The target is a bacterial DNA polymerase beta domain protein region: MRRDEVLAILTAHQDEIRAFGVRSLSLFGSVARDEAGPESDIDLLVEFDRPTGLFGLIRLKNFLSELLGRPVDLVTPDGLSDHVRDDALREAIRAA

The starting binder is a 112-residue nanobody (VHH): EVQLVESGGGLVQAGGSLRLSCVASGITLSPILNAWYRQPPGNERDWVATIIRSQTVYADSVKGRFTVSRDNAKNTLYLQMNSLEPEDTATYYCWDRRYGIWGQGTLVTVSS

Predicted structure:
Amino acid sequence: MRRDEVLAILTAHQDEIRAFGVRSLSLFGSVARDEAGPESDIDLLVEFDRPTGLFGLIRLKNFLSELLGRPVDLVTPDGLSDHVRDDALREAIRAA
Amino acid sequence: EVQLVESGGGLVQAGGSLRLSCVASGITLSPILNAWYRQPPGNERDWVATIIRSQTVYADSVKGRFTVSRDNAKNTLYLQMNSLEPEDTATYYCWDRRYGIWGQGTLVTVSS
């Protein structure tokens, strides 16, 4: 998917996304760099505004994957290695 | 045989209108997610518009001028293009993301 399509879809559904307790959702990786093909997986960085367990993360991942029609790699900042975190933060684009 | 077939392209003067159609055969169009992309001459494919269930989203360059719609009874995706500009010249493709298939494209040429 192109970067602008992903951002437009996420913005249009931001109320549903925030209902999962999302403080921020940011796009990173090949889609954020606009280097992804239409069938690429989508890398998303999430921060929650409340404690969220593994099941909450899985529910959000499944919702986003259905919404975008592509597999979503949903991660928190603390779940990234230092090297990957630096790359993600450098390229991250706030989507919701 | 599974395919998407676009039609309705052609030559039109700036300020004109065209309606593109994309008919699916061998599959039913996804009732959830369909998109239009376009490829300007010598460029990569760019996103134009997407329909998700009943909600629509558009690229900034076409917002307010283009309207995407779907007729499930006809298994057809539409793109209504108004106030066409020379920059809209491209081959237009429909895409069903769930099946990962593209149409062959329909050429739209907008002359000044």
């Amino acid at each position: 998917m192109r970067r602008d399509e992903v951002l437009a879809i996420l913005t249009a559904h931001q109320d549903e996304i925030r209902a999962f307790g999302v403080r921020s959702l940011s796009l990173f990786g090949s889609v954020a760099r606009d280097e992804a093909g239409p069938e690429s997986d989508i890398d998303l960085l999430v921060e929650f505004d409340r404690p969220t367990g593994l099941f909450g993360l899985i529910r959000l991942k499944n919702f986003l994957s259905e919404l975008l029609g592509r597999p979503v790699d949903l991660v928190t900042p603390d779940g990234l290695s230092d090297h990957v975190r630096d790359d993600a933060l450098r390229e991250a684009i706030r989507a919701a | 045989e599974v395919q998407l077939v676009e039609s309705g392209g052609g030559l039109v003067q700036a300020g004109g209108s065209l309606r593109l159609s994309c008919v699916a055969s061998g599959i039913t169009l996804s009732p959830i997610l369909n998109a239009w992309y376009r490829q300007p001459p010598g460029n990569e494919r760019d996103w134009v518009a997407t329909i998700i269930r009943s909600q629509t989203v558009y690229a900034d360059s076409v917002k307010g001028r283009f309207t995407v719609s779907r007729d499930n009874a006809k298994n057809t995706l539409y793109l209504q293009m108004n106030s066409l500009e020379p920059e809209d010249t491209a081959t237009y493709y429909c895409w069903d993301r769930r099946y990962g298939i593209w149409g062959q494209g329909t050429l739209v040429t907008v002359s000044s």

The site takes in the target's N-terminal M1 and R2, the helical stretch that follows them, and nearby loop residues P38, G69 and R70. Numbering is sequential along each chain, with no antibody scheme applied. All structures and outcomes here are computed, and none comes from a binding measurement.

In the starting model, the nanobody's framework surrounds target R2: E44 and D46 form salt bridges with it, while Y37 and W47 lie against it. Target E5 takes hydrogen bonds from binder Y37 and T50 and pairs with binder R97. CDR2 runs along the target helix from A8 to H13, and CDR3 covers M1 and the neighboring loops. Each candidate is made from the working design, the best so far, and compared with it.

The first candidate is V57W in CDR2, where the valine rests on target A8 and I9. Predicted affinity falls sharply. The model finds no reliable binding arrangement, so there are no new contacts to read. An indole is probably too large for a position this close to the helix.

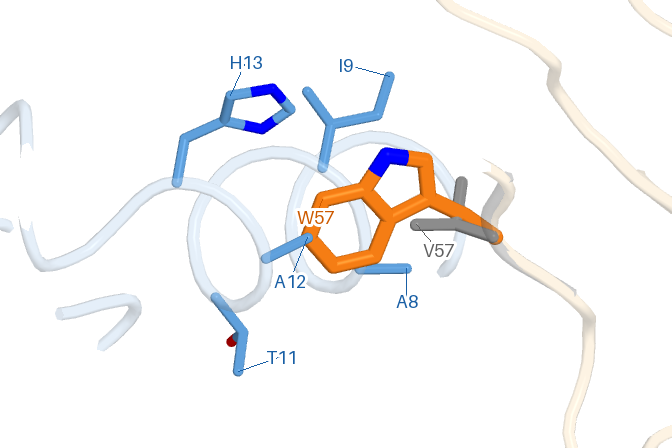
V57W overlaid on the earlier design's pose near target A8, I9, A12 and H13, with the old side chain in gray, the new one in orange and target residues in blue. In every panel, a dashed line is a polar contact in that particular model; the description keeps to bonds found in a majority of the models.

The next candidate pairs I52V in CDR2 with R97Y in CDR3. I52 touches target I9, while R97 lies along target M1, G69 and R70 and forms a salt bridge with E5. The pair underperforms in silico. V52 touches I9 and H13, and Y97 keeps M1 and hydrogen-bonds to E5. Binder L33 gains target L68 and binder R53 pairs with target E16, but binder W95 leaves M1 and Y37 loses its bond to the R2 backbone. Trading a charge pair for a neutral hydrogen bond may be the cost, though this candidate cannot separate the mutations.

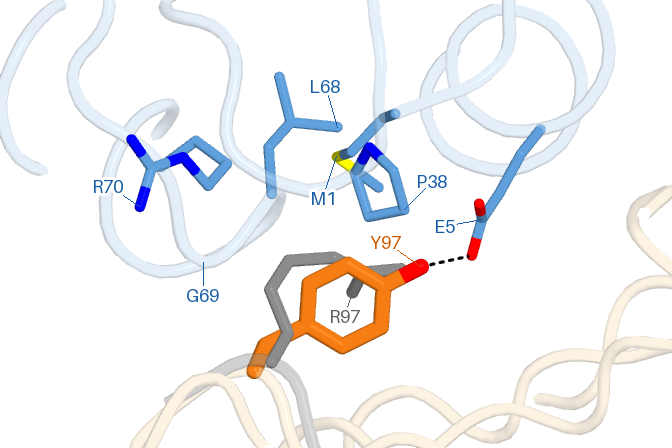
R97Y with target M1, E5, P38, L68, G69 and R70.

R97Y is then tried alone, replacing the same arginine that pairs with target E5. It is predicted to weaken binding greatly, and no dependable pose emerges. A rigid ring seems a poor substitute for the flexible arginine. The comparison also suggests that I52V cushioned the loss in the previous candidate.

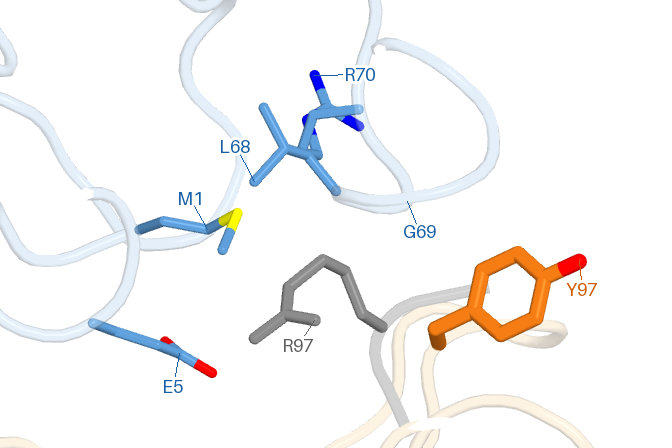
R97Y overlaid on the earlier design's pose, with target M1, E5, L68, G69 and R70.

A35V in CDR1 comes together with T50K in CDR2. A35 only grazes target E5, and T50 hydrogen-bonds to it. The combination is computed to be strongly unfavorable, and the model cannot place the binder with any certainty. Lysine could complement a glutamate in principle, but both mutations add bulk around an already surrounded E5, and either could crowd it.

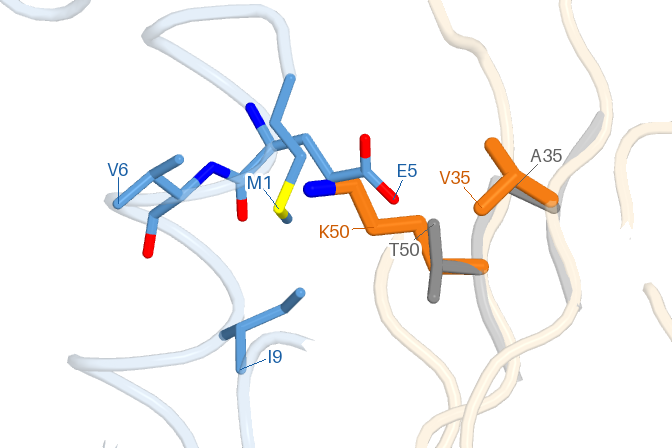
T50K and A35V overlaid on the earlier design's pose, with target M1, E5, V6 and I9.

Another candidate combines I52V and Q55T in CDR2. I52 sits on target I9, and Q55 lies against target H13, hydrogen-bonding to it and to the A12 backbone. Predicted affinity rises, and both mutations enter the working design. V52 touches I9 and H13, while T55 stays against H13 without the glutamine's hydrogen bonds. Binder T50 now also leans on target E5, and binder R53 forms a salt bridge with target E16. Shorter side chains may let CDR2 settle closer to the helix, though the gain belongs to the pair.

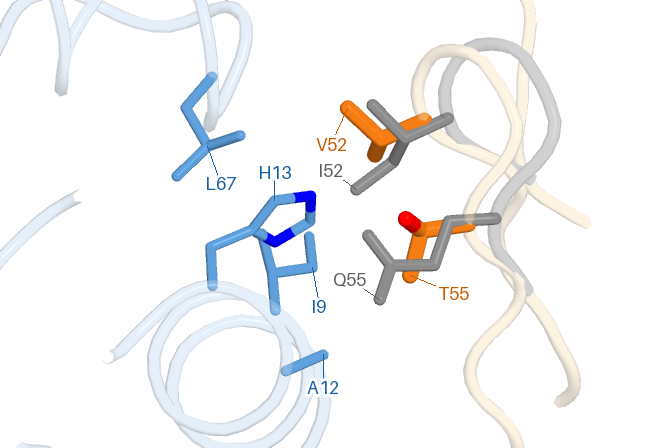
I52V and Q55T with target I9, A12, H13 and L67.

V57I adds one carbon to the binder valine that contacts target A8 and I9. The candidate underperforms by a wide margin in silico. I57 keeps both contacts and reaches A12, but binder W47 loses target R2, and T50 no longer leans on E5. Even this small addition may lift the neighboring binder surface off the target.

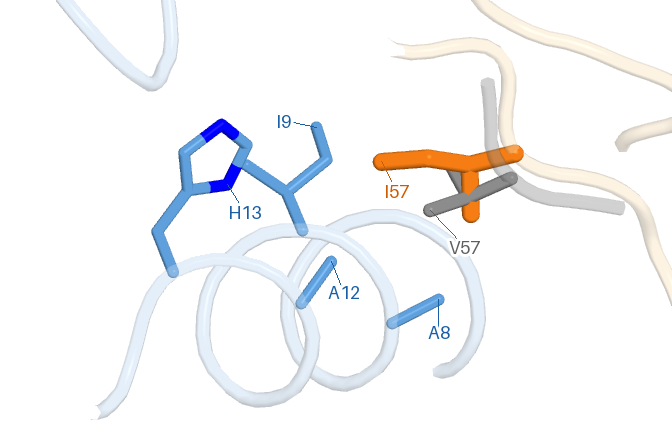
V57I with target A8, I9, A12 and H13.

In CDR1, L33P replaces a leucine that has no lasting contact with the target. It is predicted to strengthen binding and is carried forward. P33 rests on target G69. A glycine leaves its backbone exposed for a compact ring to approach, and proline may also hold CDR1 in a suitable shape.

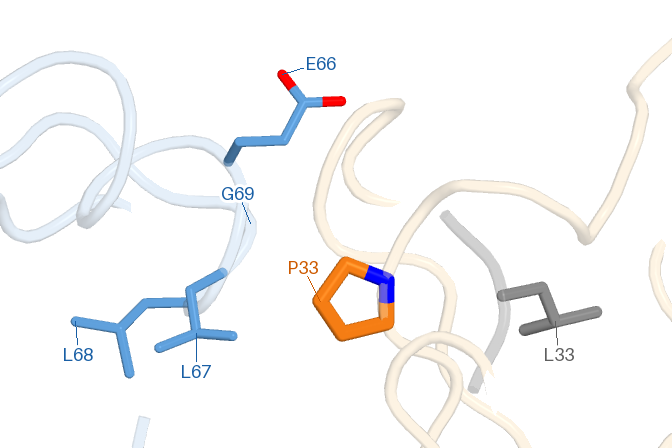
L33P, with the old binder overlaid on the new pose, beside target E66, L67, L68 and G69.

R98K changes a CDR3 arginine that just brushes target G69. Predicted affinity is essentially unchanged, and the working design keeps R98. The lysine makes the same marginal contact, as might be expected when one long, positive side chain replaces another at the edge of the interface.

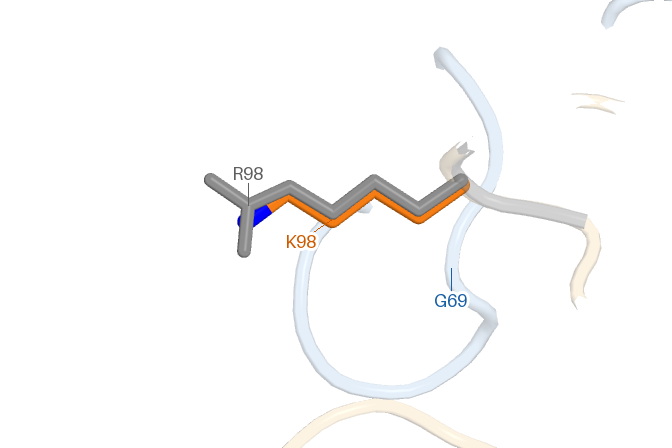
R98K beside target G69.

R97T shortens a CDR3 arginine that, in the working design, contacts target M1 and R70, pairs with E5 and hydrogen-bonds to the L68 backbone. This mutation is computed to be unfavorable. T97 touches G69 and R70 but makes neither polar interaction. Binder W95 also loses target M1, and Y37 loses its bond to the R2 backbone. In this setting, the threonine apparently gives too little in return.

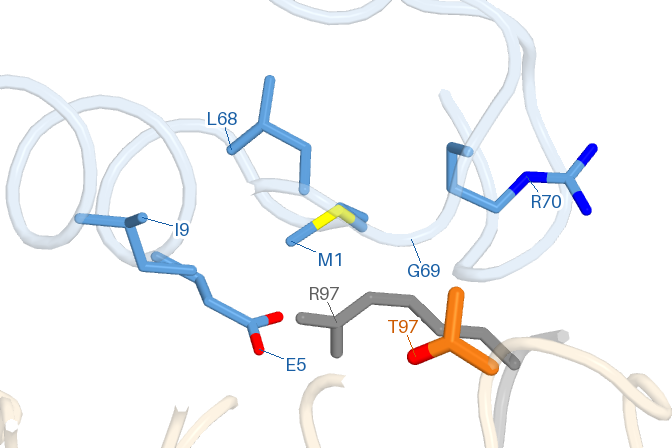
R97T with target M1, E5, I9, L68, G69 and R70.

The following candidate combines V52I with R97Y. V52 now touches target I9, H13 and L67, and R97 holds target E5 and the L68 backbone while lying on M1 and R70. Predicted affinity falls steeply. I52 loses H13. Y97 contacts M1, E5, P38 and R70, with hydrogen bonds to E5 and, through the backbone, to R70. However, binder Y37 loses its hold on target R2 and E5, and binder D60 comes close to the like-charged target D4. The binder seems to shift to accommodate the ring at the framework's expense, although V52I may contribute.

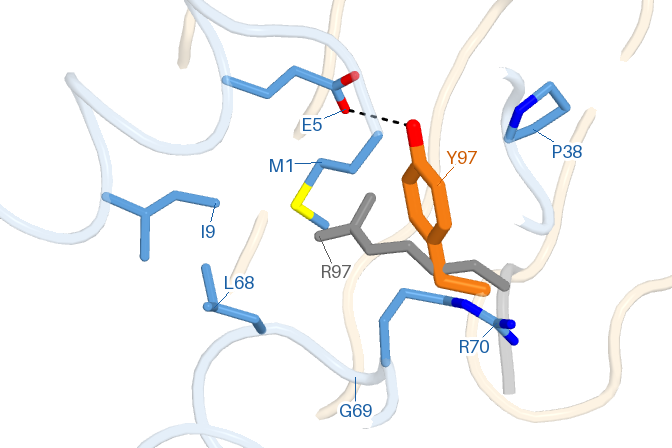
R97Y with target M1, E5, I9, P38, L68, G69 and R70.

T50K is next paired with W95Y in CDR3. T50 touches and hydrogen-bonds to target E5, and W95 covers target M1 and P38. The pair is predicted to weaken binding severely, leaving no trustworthy pose. Both candidates containing K50 have this result, which casts suspicion on a long side chain there. Each has another mutation, however, and the smaller ring at 95 could also matter.

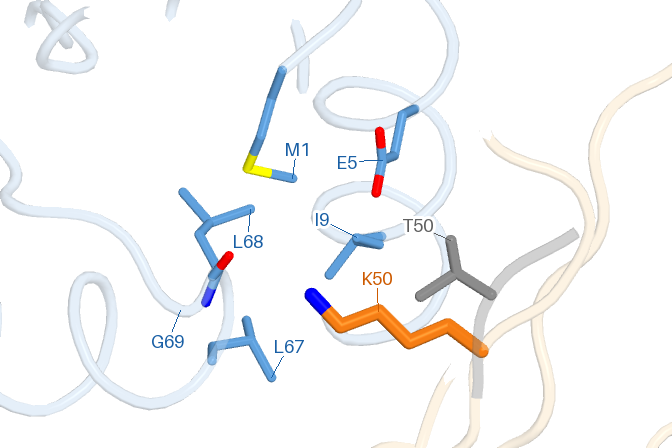
T50K overlaid on the earlier design's pose, with target M1, E5, I9, L67, L68 and G69.

V57A and R98M replace the binder valine resting on target A8 and the arginine skimming target G69. In silico, the candidate underperforms badly. A57 still touches A8, while M98 has no consistent contact. Binder Y37 loses the target R2 backbone and W95 loses M1. Alanine may underfill the space against the helix, but removing the charge at 98 could share the blame.

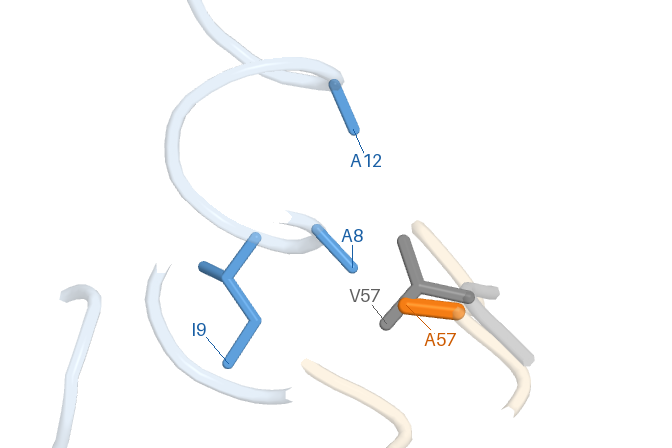
V57A with target A8, I9 and A12.

V57Y puts an aromatic ring in place of that same valine on target A8. It is computed to be highly unfavorable. Y57 leaves A8 for I9, A12 and H13, and hydrogen-bonds to H13. Meanwhile binder V52 loses target L67, T55 loses H13, and the salt bridge from R53 to target E16 breaks. The tyrosine appears to gain its contacts by displacing the rest of CDR2, consistent with a position that has little room beyond valine.

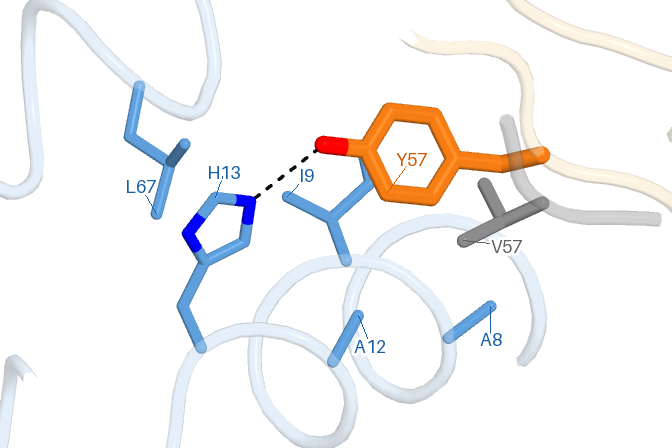
V57Y with target A8, I9, A12, H13 and L67.

I32G in CDR1 is tried with R97T. I32 has no persistent target contact, while R97 touches target M1 and R70 and bonds to E5 and the L68 backbone. This candidate outperforms the working design in silico, and both mutations are kept. G32 only grazes target E66. T97 lies against M1, G69 and R70, and binder R98 now rests on G69. As with R97T alone, W95 loses M1 and Y37 loses the R2 backbone.

Because R97T alone lowered predicted affinity from the same parent, I32G makes the difference when T97 is present. Its own contact hardly explains this. Glycine may relax CDR1 so that the loops fit better around target G69, but its effect alongside R97 is untested.

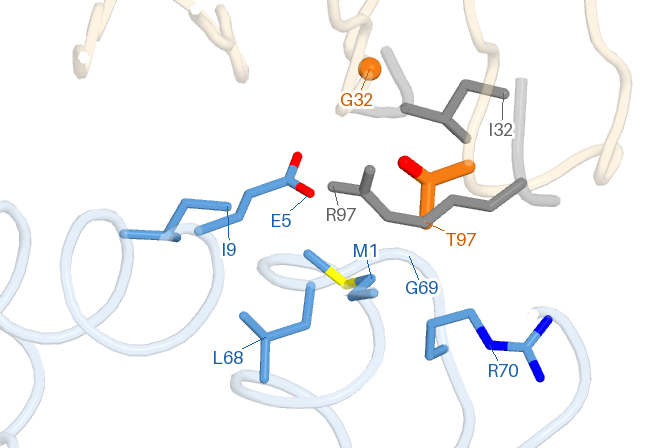
R97T and I32G with target M1, E5, I9, L68, G69 and R70.

V52D introduces a charge where the binder valine now sits against target L67. Predicted affinity falls a long way. D52 scarcely reaches L67, binder R53 loses its salt bridge to target E16, and T55 loses a hydrogen bond it had acquired with H13. Binder W102 picks up target P38. A carboxylate is probably costly to bury beside leucine, and the neighboring CDR2 interactions suffer with it.

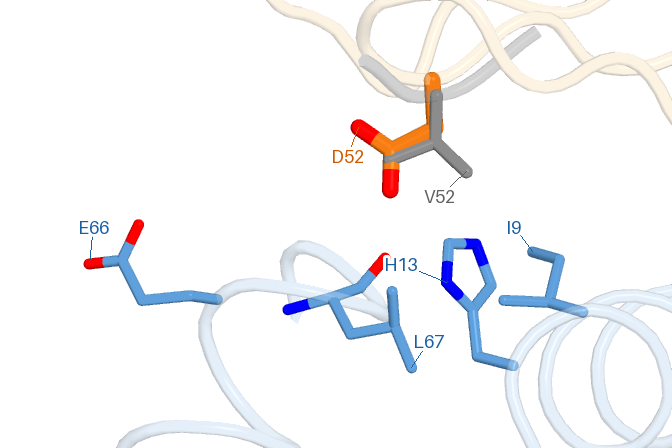
V52D with target I9, H13, E66 and L67.

P33E and R53Q replace the CDR1 proline lying on target L68 and G69 and the CDR2 arginine paired with target E16. Together they are predicted to weaken binding drastically, and the model settles on no credible arrangement. Glutamate would bring a negative charge near target E66 and a nonpolar patch, while glutamine cannot form the salt bridge. Either change could be responsible.

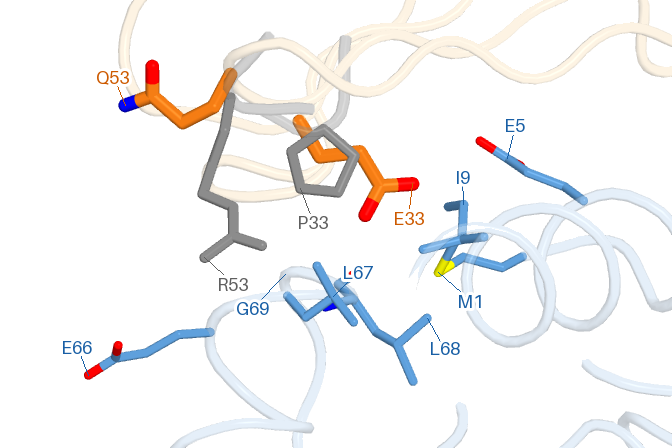
P33E and R53Q overlaid on the earlier design's pose, with target M1, E5, I9, E66, L67, L68 and G69.

The best design overall carries I32G, L33P, I52V, Q55T and R97T. It far outperforms the starting nanobody in silico, and its interface is modelled with confidence.

Its sequence is: EVQLVESGGGLVQAGGSLRLSCVASGITLSPGPNAWYRQPPGNERDWVATIVRSTTVYADSVKGRFTVSRDNAKNTLYLQMNSLEPEDTATYYCWDTRYGIWGQGTLVTVSS

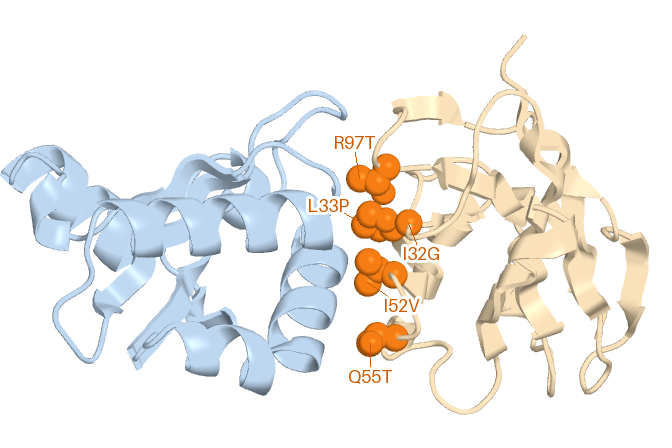
The whole final complex, with the target in pale blue, the binder in pale orange and the side chains that differ from the start as orange spheres.

Against this target, the predictions favor a binder whose framework holds the N-terminus and whose loops fit closely with compact side chains. Binder D46 supplies a negative charge for target R2, and the backbone of binder R45 hydrogen-bonds to the same residue. Binder W47 covers target R2, D4, E5 and A8, while the hydroxyls of Y37 and T50 bond to E5. Of these binder positions, only 50 was varied, so the case for them rests mainly on the modelled contacts.

Along the helices, the favored binder residues are valine at 57 against target A8 and I9, a small hydrophobe at 52 against L67, threonine at 55 beside H13, and arginine at 53 to pair with E16. Around target G69, the predictions favor proline at 33 and threonine at 97, the latter only with glycine at 32. Position 98 accepted lysine as well as arginine when tested.

The predictions argue against anything larger than valine at 57, aspartate at 52 and tyrosine at 97. Lysine at 50, alanine at 57, glutamate at 33 and the loss of the charge at 53 are also suspect, though each was seen only in combination. Added contacts at one residue bring no predicted benefit here when its neighbors lose their hold on the target.